A lysine stands on a strand of our target, a liver-like fatty acid-binding protein 1 from Diadema, offering a positive charge beside a hydrophobic patch and a short loop. We are fitting a nanobody to this site. Every structure and binding effect here is predicted by computation, not measured.

Here is the target: MPADFSGTWSIDKHDSFDALLDLLTVPAEKRPPFPITQLTVEITQKGDNMHIKSTTAQGCNDYSFDIGSEFETNLVVWMPKMKVTSAWEGDSVVLTNEQGFKLTRSLEGGQMVTTMGKGDTTAKVYFNKTS

And the starting nanobody: QVQLVESGGGLVQAGGSLRLSCAASGFTISGYSAHWYRQAPGKEREWVAAINNDGDFTHYADSVKGRFTISRDNAKNTVYLQMNSLKPEDTAVYYCNVRRYSYSREYKDYWGQGTQVTVSS

This is the structural model for those sequences.
Amino acid sequence: MPADFSGTWSIDKHDSFDALLDLLTVPAEKRPPFPITQLTVEITQKGDNMHIKSTTAQGCNDYSFDIGSEFETNLVVWMPKMKVTSAWEGDSVVLTNEQGFKLTRSLEGGQMVTTMGKGDTTAKVYFNKTS
Amino acid sequence: QVQLVESGGGLVQAGGSLRLSCAASGFTISGYSAHWYRQAPGKEREWVAAINNDGDFTHYADSVKGRFTISRDNAKNTVYLQMNSLKPEDTAVYYCNVRRYSYSREYKDYWGQGTQVTVSS
């Protein structure tokens, strides 16, 4: 039975996120102020369909996909647009691109943990469920 | 000897197109992200576009989004800026910049000398 990510998730903390922004080549002019304290991810999961709405101080972005599909998203407003393929890996939802970028959403001890990276770069964002 | 050389600038009528090139010599750009900046007379240099080392992430300033496309050919050691629907306010010296990103925020970068783009009404 796959994990259920449905809910409203608010950022708790993050690790190595500025290294991720360097990896993604986000220009200084588009970067959020650090630490990131205003990030909410609203997830509606119905079977293999997911709708995700990310809200930051800089705006919001939403997208929908079926797990197993390919789609374009920028995840949050200040991240680059990327074409990704979705899949289940065990109880985690994984997005990958052709060049080795990987995003994994996992449930760990009541938190949602988003792990993102490429090559030797790995960042984590920890979310608490608020509803 | 290490250098970046921009080319493809010139005079063009509003609504026209230009393609800028930035060729690297003395090093390989495949390990570097690439950026275009521009500076109009009497203004500060402003960021225009960025592309990561593999070419899978691109970013644009709002003023050029939808009109400009950054690209790279690592085999030719060259970065490009395709500029369409040019406006007089795009008139500037355009600079190529490449950077090696770093977790410690230590990085090396190189700048070209710039190429003039003039858009007449």

Numbering runs sequentially along each chain, making that lysine Lys118. Substitutions are always in the binder, and the partners they touch are always the target's. Each step starts from the best design so far, the incumbent.

We begin in CDR2 with Asn52Val and Asp56Leu. Asn52 grazes Leu23, Thr25 and Lys118; Asp56 salt-bridges Lys118, hydrogen-bonds to Asn97 and touches Gln99. In predicted binding, this is a setback. No reliable pose emerges, perhaps because leucine cannot replace those polar interactions.

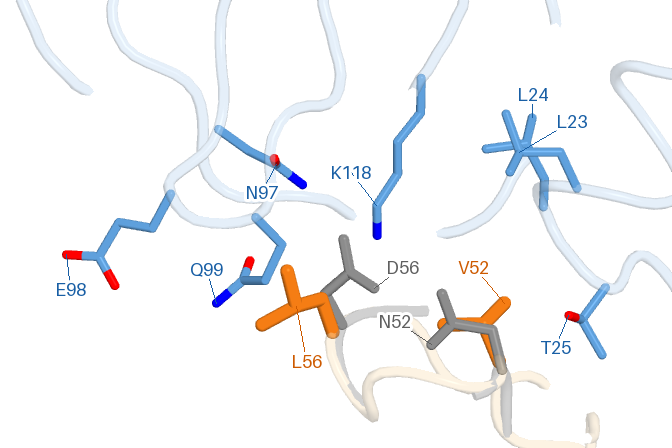
Asn52Val and Asp56Leu near Leu23, Thr25, Asn97 and Lys118, with old side chains gray, new ones orange and target residues blue. Dashes in these pictures mark polar contacts in a single prediction; the description keeps to bonds found in a majority of the models.

Next come Ser33Thr and Tyr103Thr. Ser33, in CDR1, rests against Thr25; Tyr103, in CDR3, has no lasting partner. The modelled hold is looser. The binder cannot be placed with confidence, and we cannot separate the two effects.

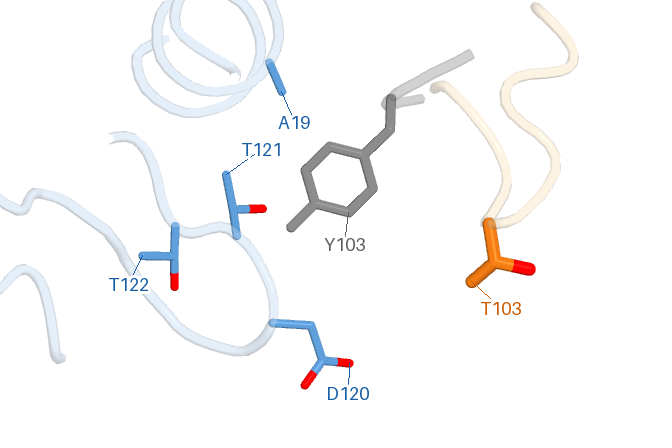
Tyr103Thr, with target residues Ala19, Asp120, Thr121 and Thr122.

Now Ser33Asn alone changes that neighbor of Thr25. Introducing it lowers predicted affinity. The pose becomes uncertain, possibly because there is little room beyond a serine.

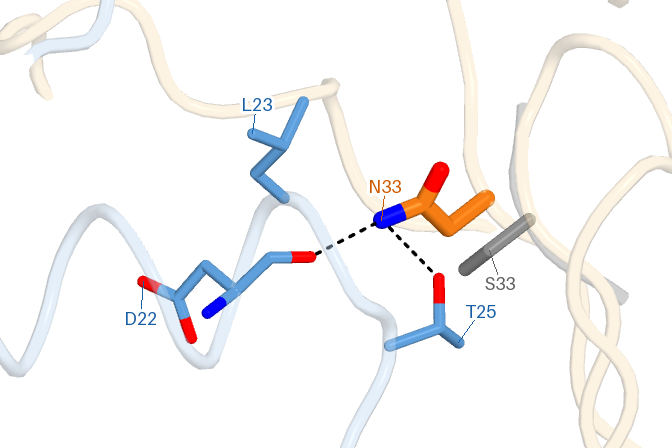
Ser33Asn beside the target's Asp22, Leu23 and Thr25.

This step pairs Ser33Asn with Phe57Leu in CDR2, where the ring lies against Leu24, Pro80, Met82 and Phe101. Computed binding falls behind the incumbent's, with no dependable pose. Leucine may cover the patch less well, but Ser33Asn is already unfavorable by itself.

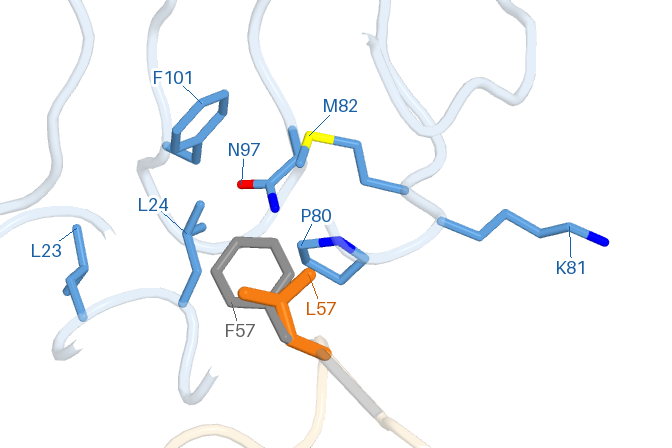
Phe57Leu among the target's Leu24, Pro80, Met82 and Phe101.

What about Asp54Gly, at CDR2's other salt bridge to Lys118? It leaves the predicted grip weaker. No clear pose remains; the missing charge or a floppier loop could be responsible.

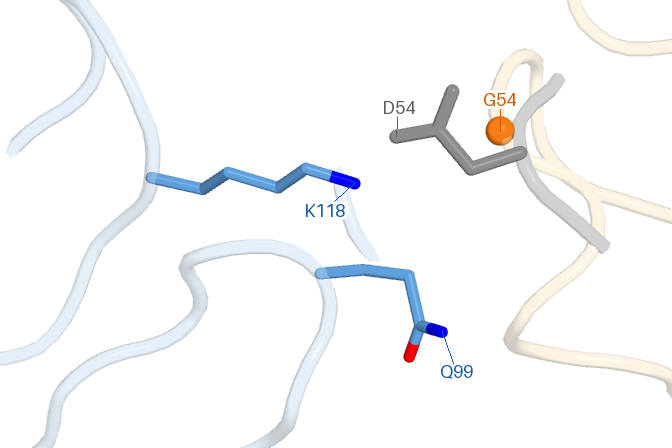
Asp54Gly, with the target's Gln99 and Lys118.

Tyr103Leu returns to the tyrosine without a steady partner. Expected affinity is about unchanged, so the incumbent stays. Leucine finds no partner either, which probably explains the indifference.

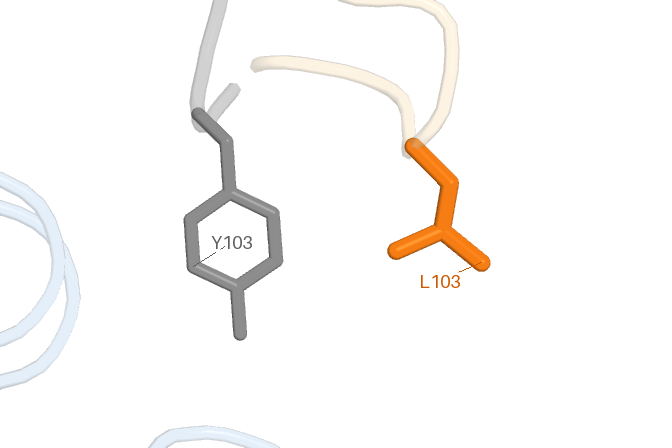
Tyr103Leu, with no target residue close enough to draw.

Now take Asp54Glu and Phe57Leu, changing a bridge to Lys118 and the ring on the hydrophobic patch. For predicted binding, they are a move backward. Without a trustworthy pose, we can only suspect the longer acid, the lost ring, or both.

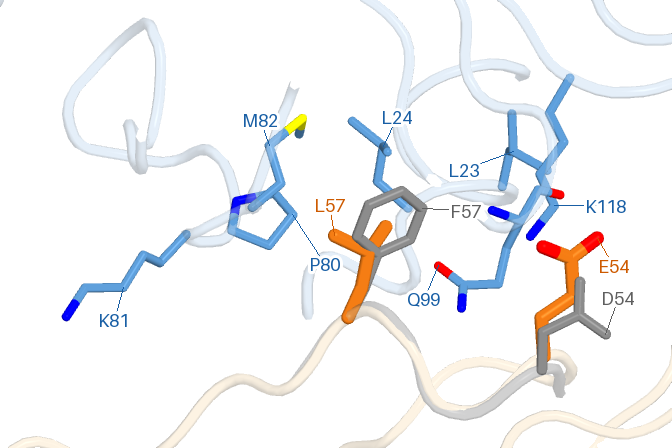
Asp54Glu and Phe57Leu near the target's Leu24, Met82 and Lys118.

Asn53Lys in CDR2 and Arg99Ile in CDR3 replace two residues with no persistent target contact. The modelled hold becomes far tighter, and both are carried forward. Lys53 has no partner and Ile99 only brushes Ala28, but the pose shifts. Ala50 meets Thr25, and Asp56 gains packing and a backbone hydrogen bond with Lys118, while Ser33 and Trp47 lose packing contacts. This reseating may explain the gain, though neither substitution can claim it alone.

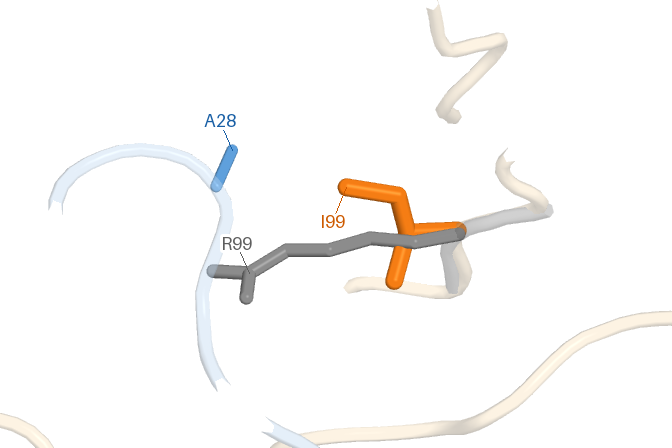
Arg99Ile beside the target's Ala28.

On this new incumbent we try Asn52Trp and Asp56Thr. Asn52 now leans on Leu23, and Asp56 on Lys118. Predicted affinity drops sharply. Trp52 touches Asp22 and Leu23, and Thr56 hydrogen-bonds to Lys118, but CDR3 loses hydrogen bonds to the backbone of Val26 and Phe34. The bulky tryptophan may be nudging the binder out of place, or the acid may be missed.

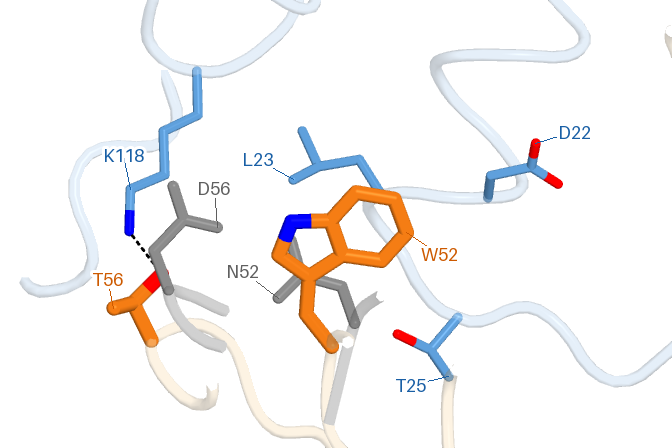
Asn52Trp and Asp56Thr, with the target's Asp22, Leu23 and Lys118.

Next are Tyr103Lys and Ser104Asn. Tyr103 now skims Phe34 and Pro35, while Ser104 touches Phe34 and hydrogen-bonds to its backbone. In computed binding this is an improvement, and both join the incumbent. Neither new residue holds a steady contact, but elsewhere framework Tyr37 meets Glu29, Trp47 regains Pro27 and Tyr101 touches Asp22. The benefit therefore looks indirect.

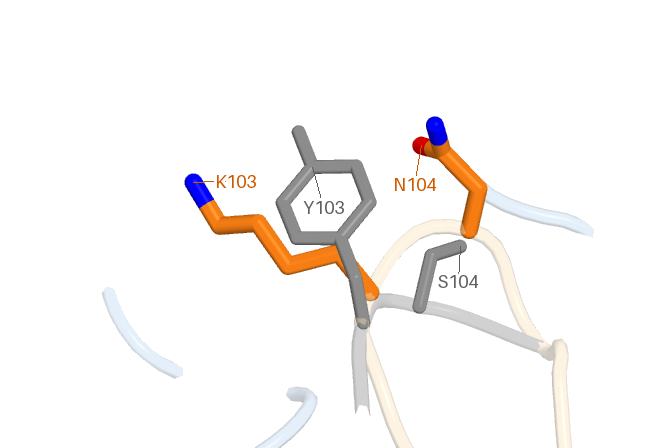
Tyr103Lys and Ser104Asn, with no target residue within drawing range.

Consider Asp56Gln with Tyr107Phe. Asp56 is salt-bridged to Lys118, and Tyr107, in CDR3, just reaches Ala28. The predicted hold is much looser, and no convincing pose survives. Neutralizing the acid is a plausible cause, although the tyrosine's hydroxyl disappears too.

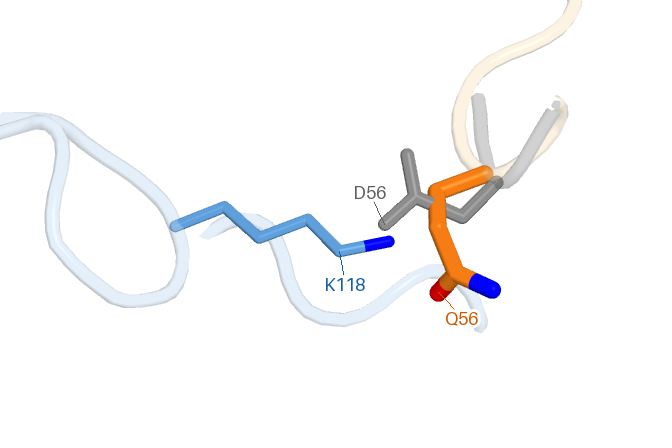
Asp56Gln beside the target's Lys118.

Then come Thr58Glu and Tyr101Ser. Thr58 bonds through its backbone to Gln99; Tyr101 lies against Asp22, Ala28 and Arg31, bonding to Ala28's backbone. Together they reduce expected affinity. Glu58 keeps the backbone bond and Ser101 hydrogen-bonds to Asp18 and Asp22, but Asn52 and His59 lose bonds to Thr25, and Lys65 its salt bridge with Glu72. The new polar contacts apparently cannot repay those losses and the missing ring.

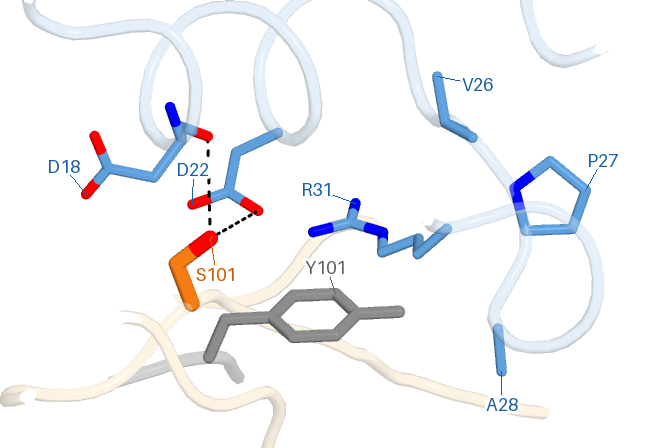
Tyr101Ser among the target's Asp18, Asp22, Ala28 and Arg31.

Phe57Tyr and Thr58Leu alter neighbors: the ring touching Leu24, Met82 and Gln99, and the threonine bonded to Gln99. Modelled binding loses ground. Leu58 retains the backbone bond, while Tyr57 leaves Met82, touches Leu23 and hydrogen-bonds to Asn97. Its hydroxyl may draw the ring aside. However, both steps replacing Thr58 lose the Asn52 bond to Thr25 and the bridge to Glu72, so that threonine may matter too.

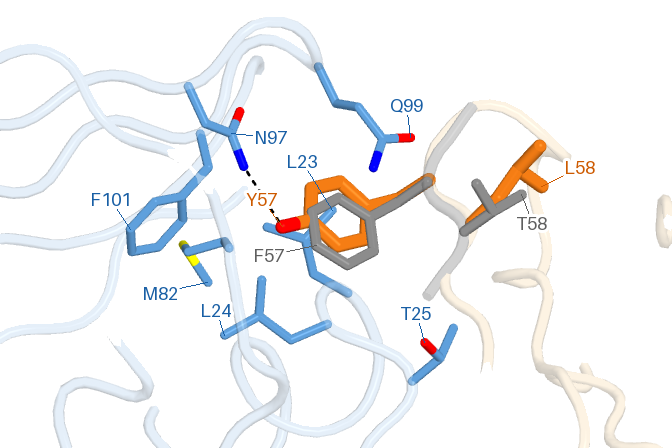
Phe57Tyr and Thr58Leu near the target's Leu24, Met82, Asn97 and Gln99.

Asp56Glu, on its own, lengthens the acid paired with Lys118 by one carbon. It leaves the computed grip looser. Glu56 only grazes Leu23, Gln99 and Lys118, without the salt bridge or backbone bond. The charge is the same, so this position seems to need aspartate's geometry as well.

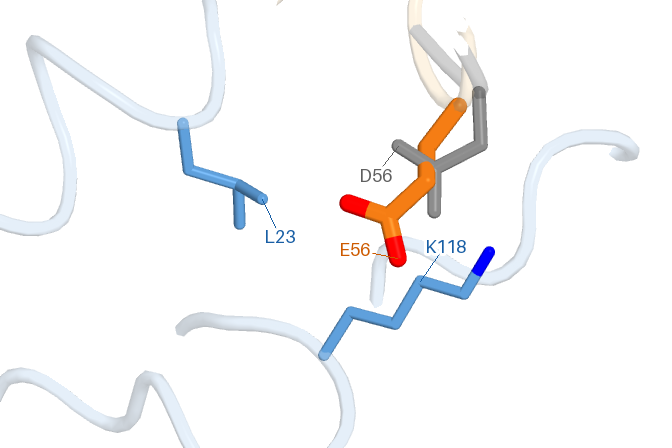
Asp56Glu, with the target's Leu23 and Lys118.

Now Ser33Asn is combined with Asp56Leu, at a light contact with Thr25 and the bridge to Lys118. Predicted affinity falls steeply. Asn33 touches Thr25 and bonds to Asp22's backbone; Leu56 keeps only the backbone bond to Lys118. His35 also loses Thr25 and Pro27. A lost charge pair and a disturbed fit against the loop could both contribute.

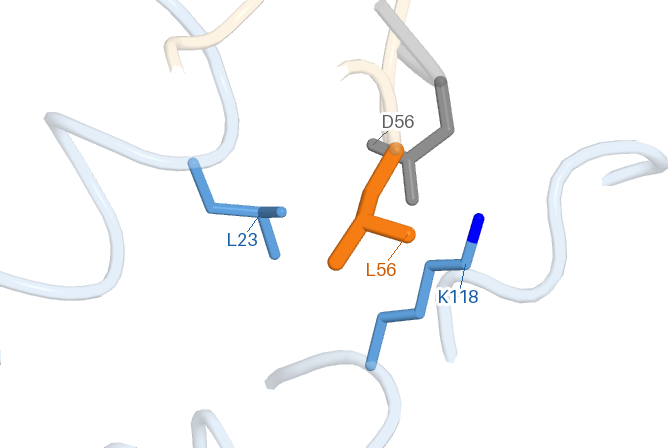
Asp56Leu, with the target's Leu23 and Lys118.

Ile99Val trims a carbon from the side chain brushing Ala28. For predicted binding it is a gain, and valine enters the incumbent. Val99 has no steady contact, but Ser33 now presses against Thr25 and hydrogen-bonds to it, while Tyr101 releases Ala28. The smaller residue may let CDR1 settle closer.

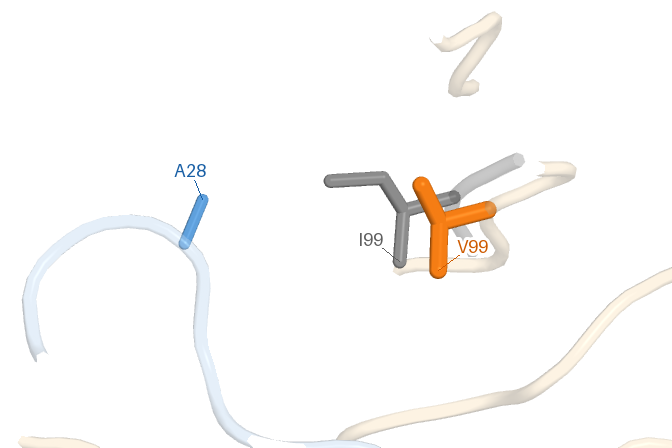
Ile99Val beside the target's Ala28.

Take Ser33Tyr and Tyr101Lys. Ser33 has that bond to Thr25, and Tyr101 touches Asp22 and hydrogen-bonds to Arg31. The modelled hold is far weaker. Tyr33 touches Thr25 and bonds to Arg31, and Lys101 salt-bridges Asp18 and Asp22, yet Tyr37, Trp47 and Asn52 lose contacts with Glu29, Pro27 and Leu23. Attractive local pairings seem to come at the expense of the wider fit.

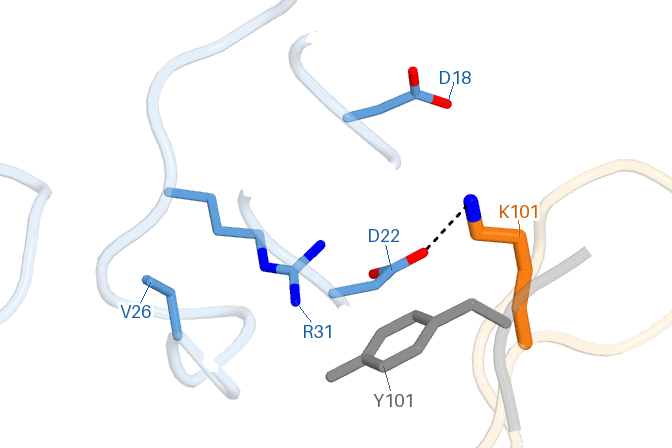
Tyr101Lys among the target's Asp18, Asp22, Val26 and Arg31.

The best design, then, carries Asn53Lys, Arg99Val, Tyr103Lys and Ser104Asn. It has a confidently modelled interface and is predicted to bind far better than the start.

Here is its sequence: QVQLVESGGGLVQAGGSLRLSCAASGFTISGYSAHWYRQAPGKEREWVAAINKDGDFTHYADSVKGRFTISRDNAKNTVYLQMNSLKPEDTAVYYCNVVRYSKNREYKDYWGQGTQVTVSS

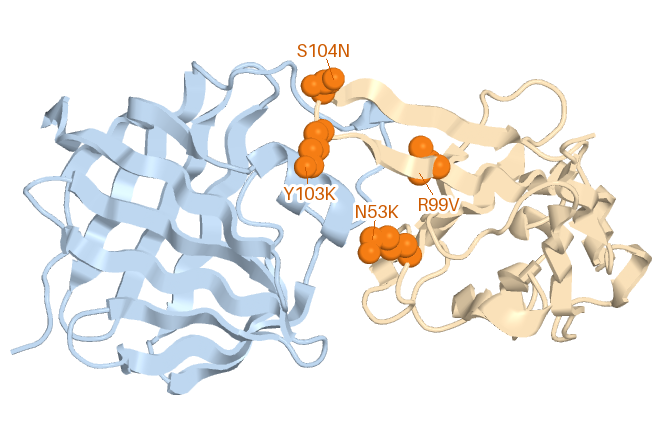
The final complex, with the target pale blue, the binder pale orange and side chains that differ from the start as orange spheres.

So what does this target want? The predictions favor a CDR2 with aspartate at 56 against Lys118, phenylalanine at 57 on Leu24 and Met82, and polar Asn52, Thr58 and His59 bonding to Gln99 and the backbone from Leu23 to Thr25. They favor small residues, Ser33 and Ala50, against Thr25, and rings nearby: His35 and Trp47 on Pro27, Tyr37 on Glu29, and Tyr101 on Asp22 and Arg31. Framework Asp62 and Lys65 add salt bridges to Lys81 and Glu72.

They argue against enlarging Ser33, lengthening or neutralizing Asp56, and replacing the rings at 57 and 101, although much of that evidence comes from paired substitutions. None of the retained substitutions touches the target steadily. What the predictions favor is keeping the central contacts and adjusting the residues around them, as with a compact valine at 99.